Q: The target is an AlpA family phage regulatory protein from Pseudomonas, possibly just one domain of it: MSQAEVTESQRTVDELLPTRLVEKATGLERQTLVRLPGFPRFVVLSMRADGRPAKIAWLKSEVDAWILARAAQRKPTQAPTEPA

The starting binder is a 125-residue nanobody: QVQLVESGGGLVQTGGSLRLSCAASGRTFDIFEAGWFRQAPGKEREFVSSILWVQGEAFYANSVKGRFTISRDNAKNTVYLQMNSLKAEDTAVYYCAANVDPDSDSDSDYGMDYWGQGTQVTVSS

The two are predicted to dock like this:
Amino acid sequence: MSQAEVTESQRTVDELLPTRLVEKATGLERQTLVRLPGFPRFVVLSMRADGRPAKIAWLKSEVDAWILARAAQRKPTQAPTEPA
Amino acid sequence: QVQLVESGGGLVQTGGSLRLSCAASGRTFDIFEAGWFRQAPGKEREFVSSILWVQGEAFYANSVKGRFTISRDNAKNTVYLQMNSLKAEDTAVYYCAANVDPDSDSDSDYGMDYWGQGTQVTVSS
Repeated sequence: MSQAEVTESQRTVDELLPTRLVEKATGLERQTLVRLPGFPRFVVLSMRADGRPAKIAWLKSEVDAWILARAAQRKPTQAPTEPA
Repeated sequence: QVQLVESGGGLVQTGGSLRLSCAASGRTFDIFEAGWFRQAPGKEREFVSSILWVQGEAFYANSVKGRFTISRDNAKNTVYLQMNSLKAEDTAVYYCAANVDPDSDSDSDYGMDYWGQGTQVTVSS
């Protein structure tokens, strides 16, 4: 009798995506992404000597969830609307 | 291309207050972080304060925490530095700076891509 296959150990490790990969995955530029309501916030990977952020990244799971949520909201009869 | 223009510098007595302004123009949509550095004669330029342009999180040098407050007016693309309880040691040229590339590996120019021309703050006893 086969048991359910579970690959739980591969799902406990998230990934940090640099800006370039998030832009590729979403099709949007960083400056747009940071302004979108509901888009995940970046995390700070490193700090400069003076305490300011040096590098940023996003959690892959959060970006993926946002993409799936956007796909779930598409409307079957509505054409894309350009901003004024 | 981002242009930065500081204003609000001047002469003030110890214990006094000044508010510096930094007006940004050009491609301000690209700014990740903006803030203030200062340089006294014969000294290296040092970090004072910065703010994440969109997120609004602020950072301060230890020497100014509790006395200086940075803020941003989104409608005017302007960053402010409210300086209270000023000391003689705060005398310097204050520079506005902006970073449009948060992923740069370079520490050149303190990680800032654009700089203003500076405004003099002089604190007398």

How does it sit?

A: Every structure and effect here is a prediction, with no binding measurements behind it. Numbering runs sequentially along each chain, without an antibody scheme. The binder's CDR1 lies against the target's helical residues R30, Q31, T32 and R35, and CDR2 covers target V34, R35, F42 and P53. CDR3 reaches target T19, K55 and I56. Binder E33, D105 and D107 form salt bridges with target R52, K55 and R48, respectively.

Q: Binder D30 hydrogen-bonds to target R30 and Q31, and binder Y110 has a backbone hydrogen bond with target R52. Would D30S+Y110G be a predicted gain or loss for binding?

A: Neither one. The Q31 bond goes, but both backbone bonds survive, which suggests these side chains contribute little.

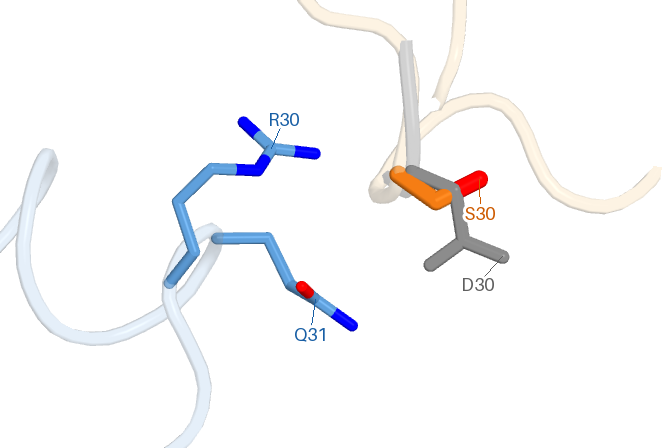
D30S beside target R30 and Q31, with the old side chain gray, the new one orange and target residues blue. Each close-up shows one of several predicted models, with close polar atoms joined by dashes; some don't hold up in repeat predictions, and the text doesn't count them.

Q: Binder F32 rests on target F42 and I56, while Y110 bonds to target R52. Is F32N+Y110R predicted to bind more strongly or weakly than the running best, still the starting design?

A: Far more weakly. R110 keeps the backbone bond, but N32 finds no steady partner and the binder shifts. Losing a ring from a hydrophobic patch could explain it, as could adding positive charge near an arginine.

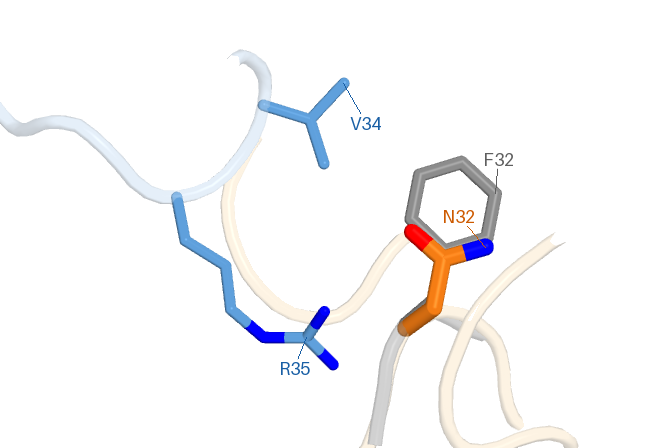
F32N with target V34 and R35, the old binder overlaid on the new pose.

Q: Binder E33 pairs with target R52. Does E33W reduce the predicted affinity?

A: Yes, greatly. The tryptophan lies against target R52 and P53, but the pose moves and CDR3 loses its bonds to target K55. A bulky neutral ring seems a poor substitute for the salt bridge.

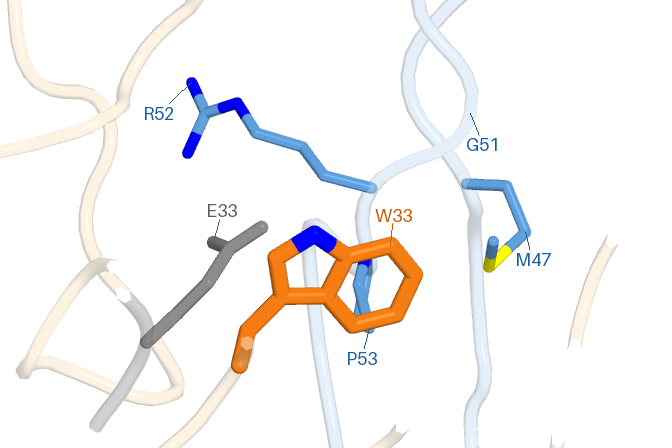
E33W with target M47, G51, R52 and P53.

Q: Consider F29Y+D107N. Binder F29 nestles against target Q31, T32 and R35, and D107 pairs with target R48. Does this raise, lower or preserve predicted binding?

A: Preserves it. Y29 gives up T32 but keeps the other contacts, so either ring apparently serves. N107 has no lasting partner, suggesting that salt bridge is dispensable.

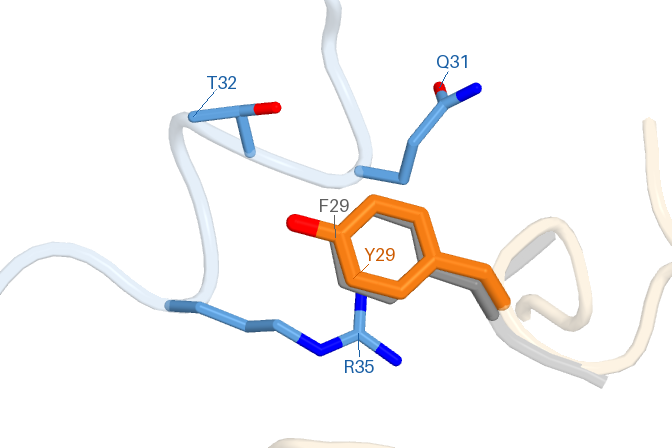
F29Y with target Q31, T32 and R35.

Q: Binder Q55 touches target F42, and Y110 has its backbone bond with target R52. Does Q55Y+Y110G compromise predicted binding relative to the running best?

A: No, it's an improvement, and becomes the running best. Y55 spans target V34, R41 and F42, while G110 keeps the backbone bond. Binder E57 gains a salt bridge with target R41, and binder F59 reaches target R52. The ring's broader coverage is a plausible cause, though neither mutation is tried alone.

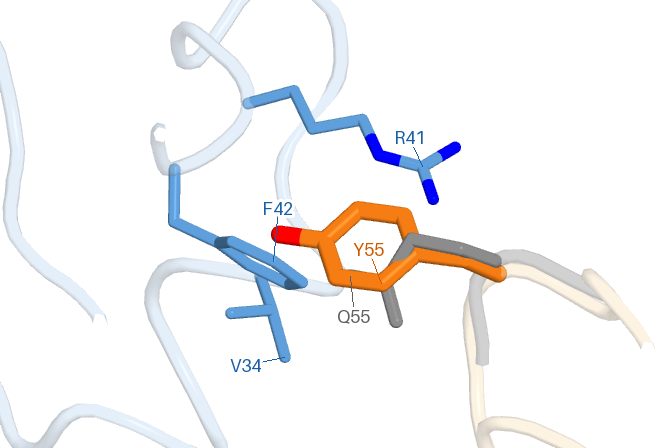
Q55Y with target V34, R41 and F42.

Q: Binder D107 has a salt bridge with target R48. Would D107E be an expected gain or loss?

A: Neither one. The longer acid makes no steady contact. As with asparagine, losing this bridge appears to cost little.

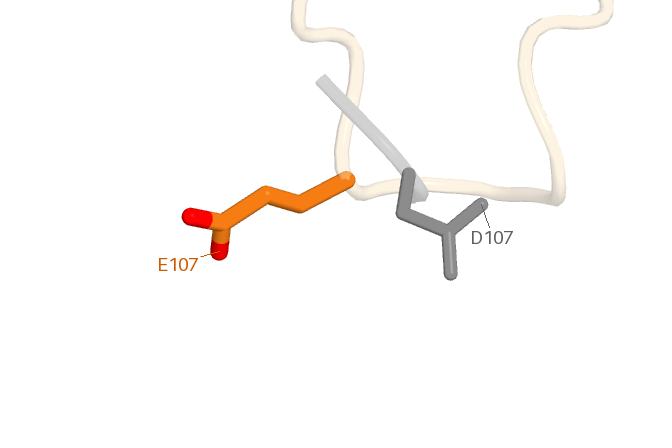
D107E, with the old binder overlaid on the new pose and no target residue near enough to draw.

Q: Binder F29 lies on target Q31, T32 and R35, and M112 only grazes target R52. Is F29D+M112Y a stronger or weaker binder in the predictions?

A: Much weaker, with no reliable placement on the target. Swapping a well-packed ring for a small acid may be responsible, but the bulkier Y112 could also interfere.

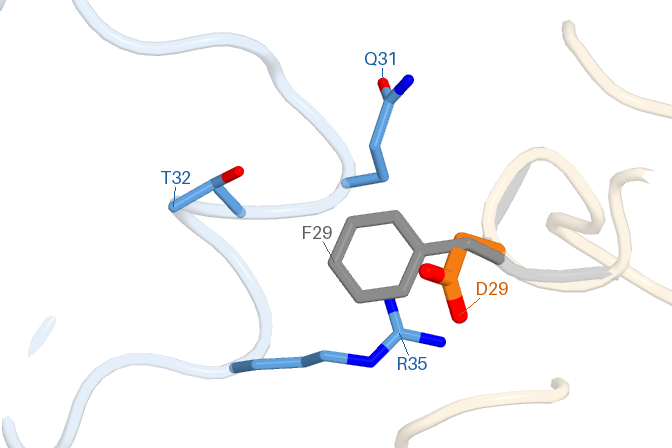
F29D with target Q31, T32 and R35, the variant overlaid on the earlier pose.

Q: Binder F32 now contacts target R30, F42 and I56, and S104 brushes target A54. Does F32Y+S104K reduce the modelled affinity?

A: Yes, it reduces it. Y32 keeps F42 and I56 but loses R30, K104 has no stable partner, and binder F59 leaves target R52. The hydroxyl may fit poorly, or the lysine may be unwelcome near this basic surface.

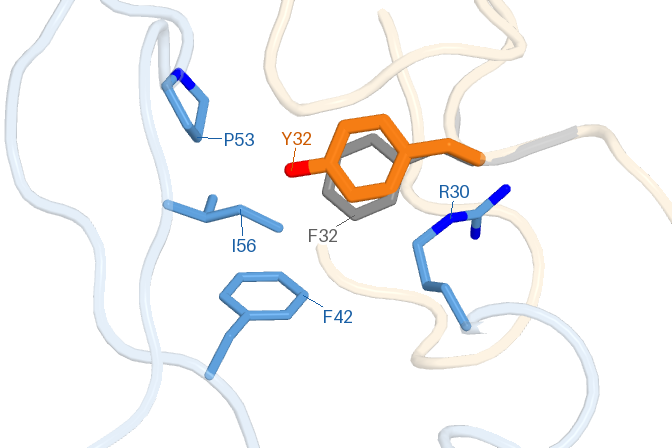
F32Y with target R30, F42, P53 and I56.

Q: Consider N99R+S106G, at two binder residues that only skim target R48. Does it raise, lower or preserve expected binding?

A: Raises it, and both mutations join the running best. R99 hydrogen-bonds to the backbone of target P53 and A54, while G106 has no steady contact. Those bonds may outweigh repulsion from nearby target R48 and R52, or glycine may let the loop settle better.

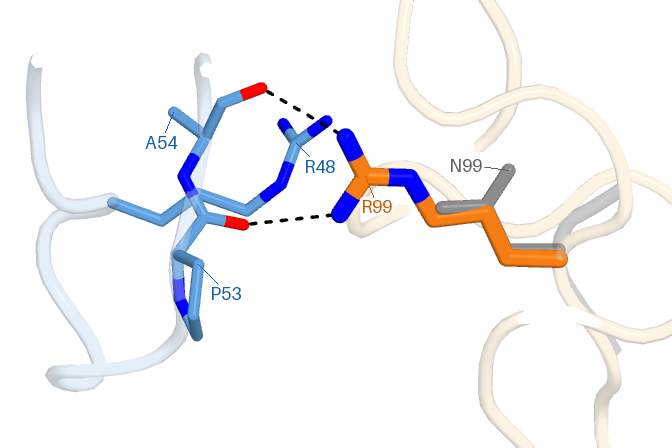
N99R with target R48, P53 and A54.

Q: Binder D30 still bonds to target R30 and Q31. Does D30S alone compromise predicted binding?

A: No, it roughly matches the running best. Serine keeps the backbone bond with R30 and drops the Q31 bond, which therefore seems to matter little.

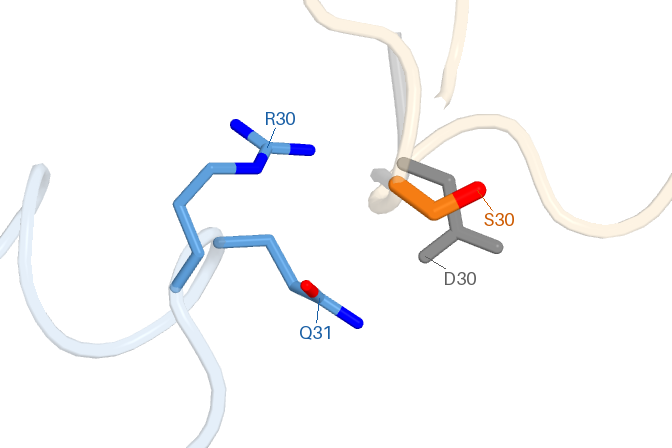
D30S with target R30 and Q31.

Q: Binder D103 hydrogen-bonds to target T19. Would D103T be a predicted gain or loss?

A: A loss. Threonine still touches T19 but forms no hydrogen bond with it. The branched, uncharged side chain probably suits this polar spot less well.

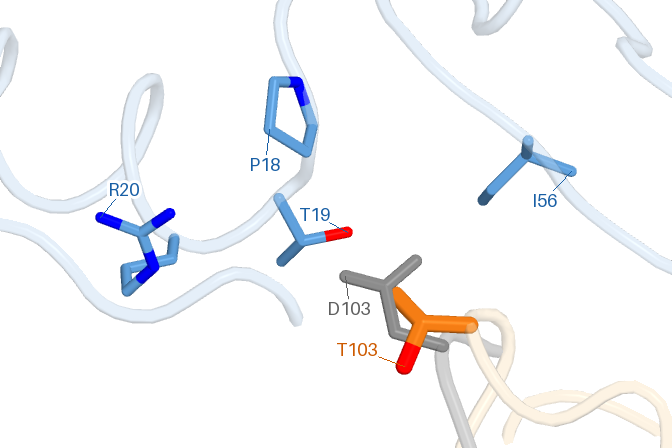
D103T with target P18, T19, R20 and I56.

Q: Starting again from that aspartate and its bond to target T19, is D103I expected to bind more strongly or weakly than the running best?

A: Far more weakly. Isoleucine settles on target P53 and I56 instead, and the pose shifts, pulling binder F29 off target Q31 and T32. Both replacements point to a preference for aspartate's polar, charged end.

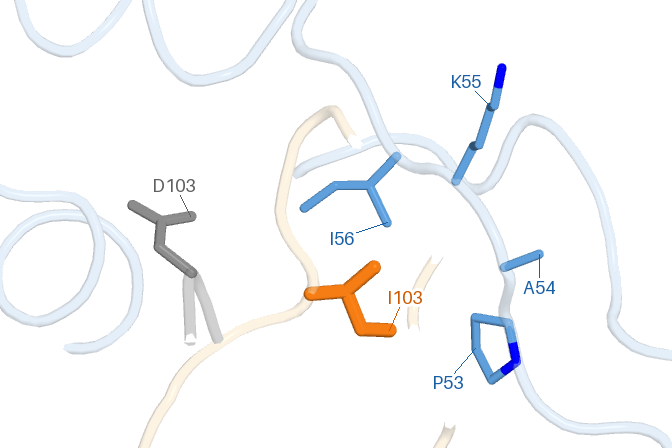
D103I with target P53, A54, K55 and I56, the old binder overlaid on the new pose.

Q: Binder L52 leans on target F42, and F59 on target R52 and P53. Does L52K+F59W reduce the computed affinity?

A: Yes, sharply, and no trustworthy pose emerges. Lysine would put a charge against a hydrophobic ring, and tryptophan may crowd its site. Either could be the cause.

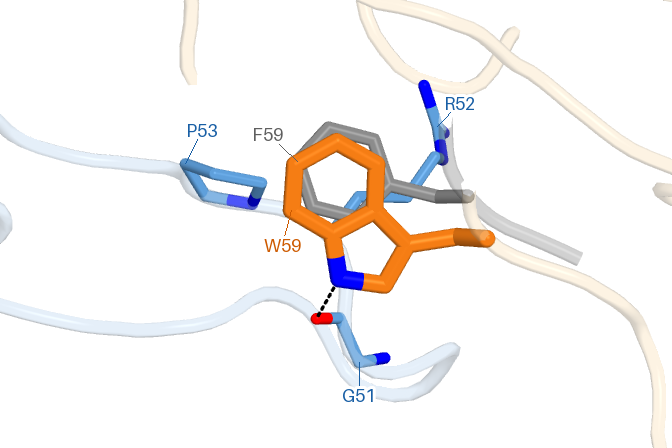
F59W with target G51, R52 and P53.

Q: Consider V100T, where the binder's valine has a backbone hydrogen bond with target R30. Does it raise, lower or preserve predicted binding?

A: Raises it, giving a new running best. Threonine keeps that bond, and the changes appear elsewhere. Binder D103 trades its bond with target T19 for contact with K55, binder S104 bonds backbone to backbone with target A54, and binder F59 reaches target G51. Binder R99 loses its bond to A54 but is no longer close to target R48. The hydroxyl may favor a different CDR3 shape, though its own contacts don't explain the gain.

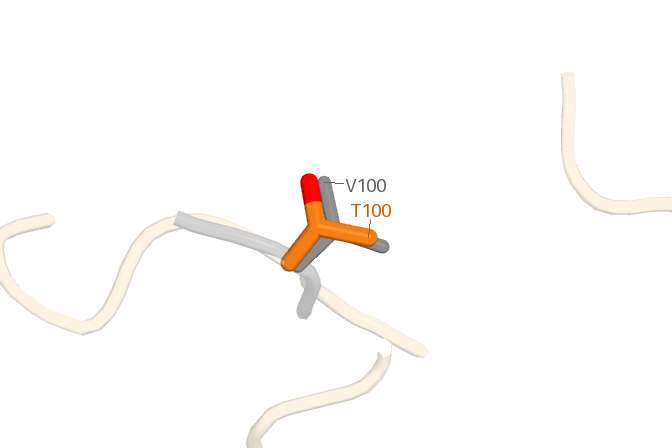
V100T, with no target residue near enough to draw.

Q: Binder Y55 covers target V34, R41 and F42, and R99 bonds to the backbone of target P53, near R52. Does Y55Q+R99E compromise expected binding?

A: Yes, severely. Q55 retains only F42, and E99 just grazes R52, forming no salt bridge despite the opposite charge. The lost packing and the lost backbone bond may both contribute.

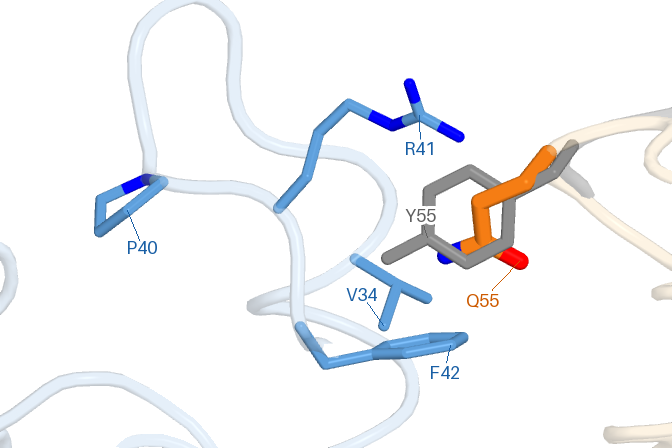
Y55Q with target V34, P40, R41 and F42.

Q: Binder S50 makes only glancing contact with target R52. Would S50D be a predicted gain or loss?

A: A large loss. Aspartate presses against R52 without a salt bridge, and CDR3 partly reverts to its earlier contacts, with binder D103 leaving target K55 and I56 for T19. An unpaired acid in a confined spot may be costly.

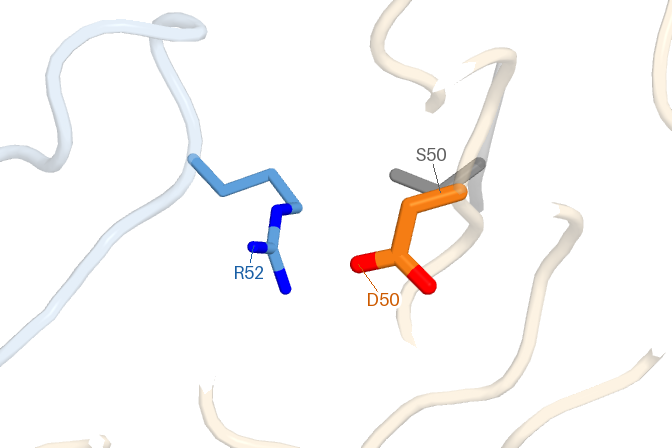
S50D with target R52.

Q: Binder D30 bonds to target R30 and Q31, and V54 sits against target V34 and R35. Is D30S+V54I predicted to be a stronger or weaker binder?

A: Neither, about on par with the running best, which stays unchanged. Serine makes both bonds this time, and isoleucine touches the same residues as valine, so its extra carbon apparently adds little.

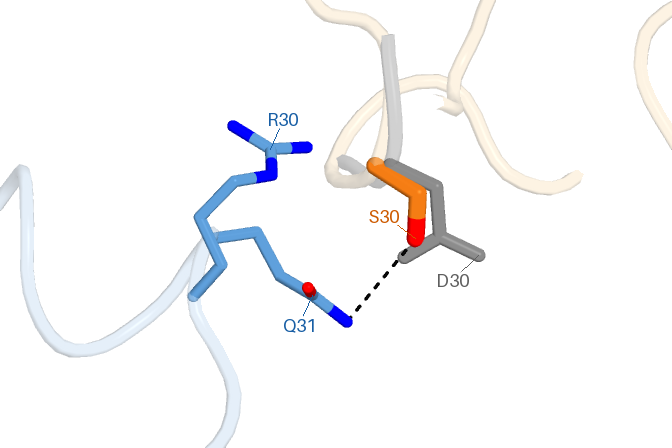
D30S with target R30 and Q31.

Q: Binder F32 contacts target R30, F42 and I56, and the backbone of G110 bonds to target R48 and R52. Does F32N+G110I reduce the predicted affinity?

A: Yes, greatly. N32 hydrogen-bonds to R30 but abandons F42 and I56, I110 loses the R48 bond, and binder R99 loses its bond to target P53. Both variants carrying F32N fare badly, which implicates the missing ring, although both also change position 110.

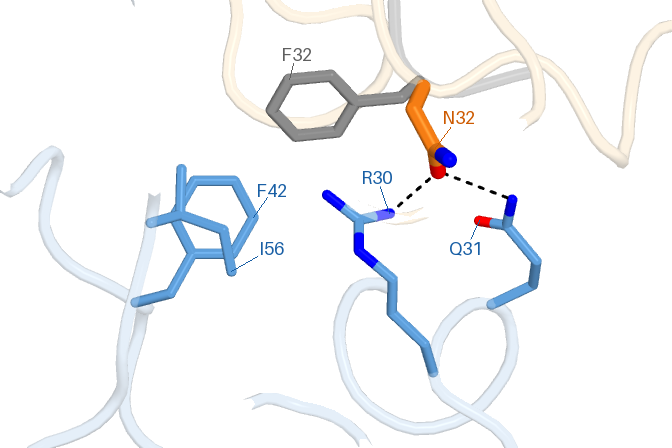
F32N with target R30, Q31, F42 and I56.

Q: Which design is best overall?

A: The one carrying Q55Y+N99R+V100T+S106G+Y110G. It is predicted to bind far better than the start, with a confidently modelled interface: QVQLVESGGGLVQTGGSLRLSCAASGRTFDIFEAGWFRQAPGKEREFVSSILWVYGEAFYANSVKGRFTISRDNAKNTVYLQMNSLKAEDTAVYYCAARTDPDSDGDSDGGMDYWGQGTQVTVSS

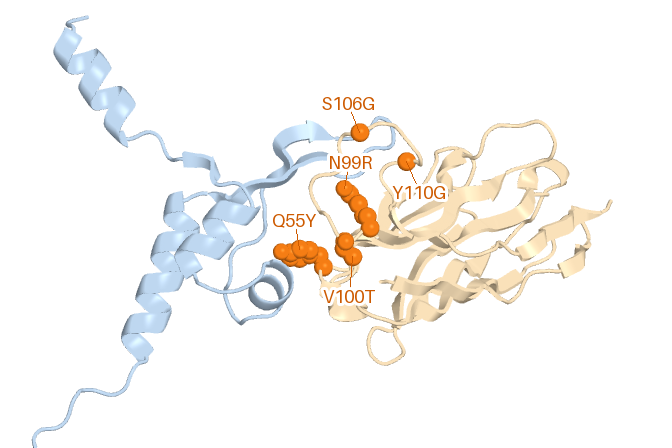
The final complex, with the target pale blue, the binder pale orange and side chains that differ from the start as orange spheres.

Q: What does this target want from a binder?

A: The predictions favor hydrophobic coverage of target V34, F42 and I56, supplied by binder F32, L52, valine or isoleucine at 54, and Y55. They also favor phenylalanine or tyrosine at binder 29 against the target's helix, and keeping binder F59 over target G51, R52 and P53.

Among polar residues, the favored design has binder E33 paired with target R52 and E57 with target R41. Its CDR3 uses R99, T100 and D103, with glycines at 106 and 110, to form a largely backbone-based network with target R30, R48 and R52 through I56. Binder 30 tolerates serine, and 107 tolerates asparagine or glutamate.

The predictions argue against tryptophan at binder 33, threonine or isoleucine at 103, and aspartate at 50. With less certainty, since those mutations come in pairs, they disfavor polar replacements at 29, 32, 52 and 55. Although this target surface is rich in arginine, adding acids does not by itself improve predicted binding, and fit seems to matter more than charge.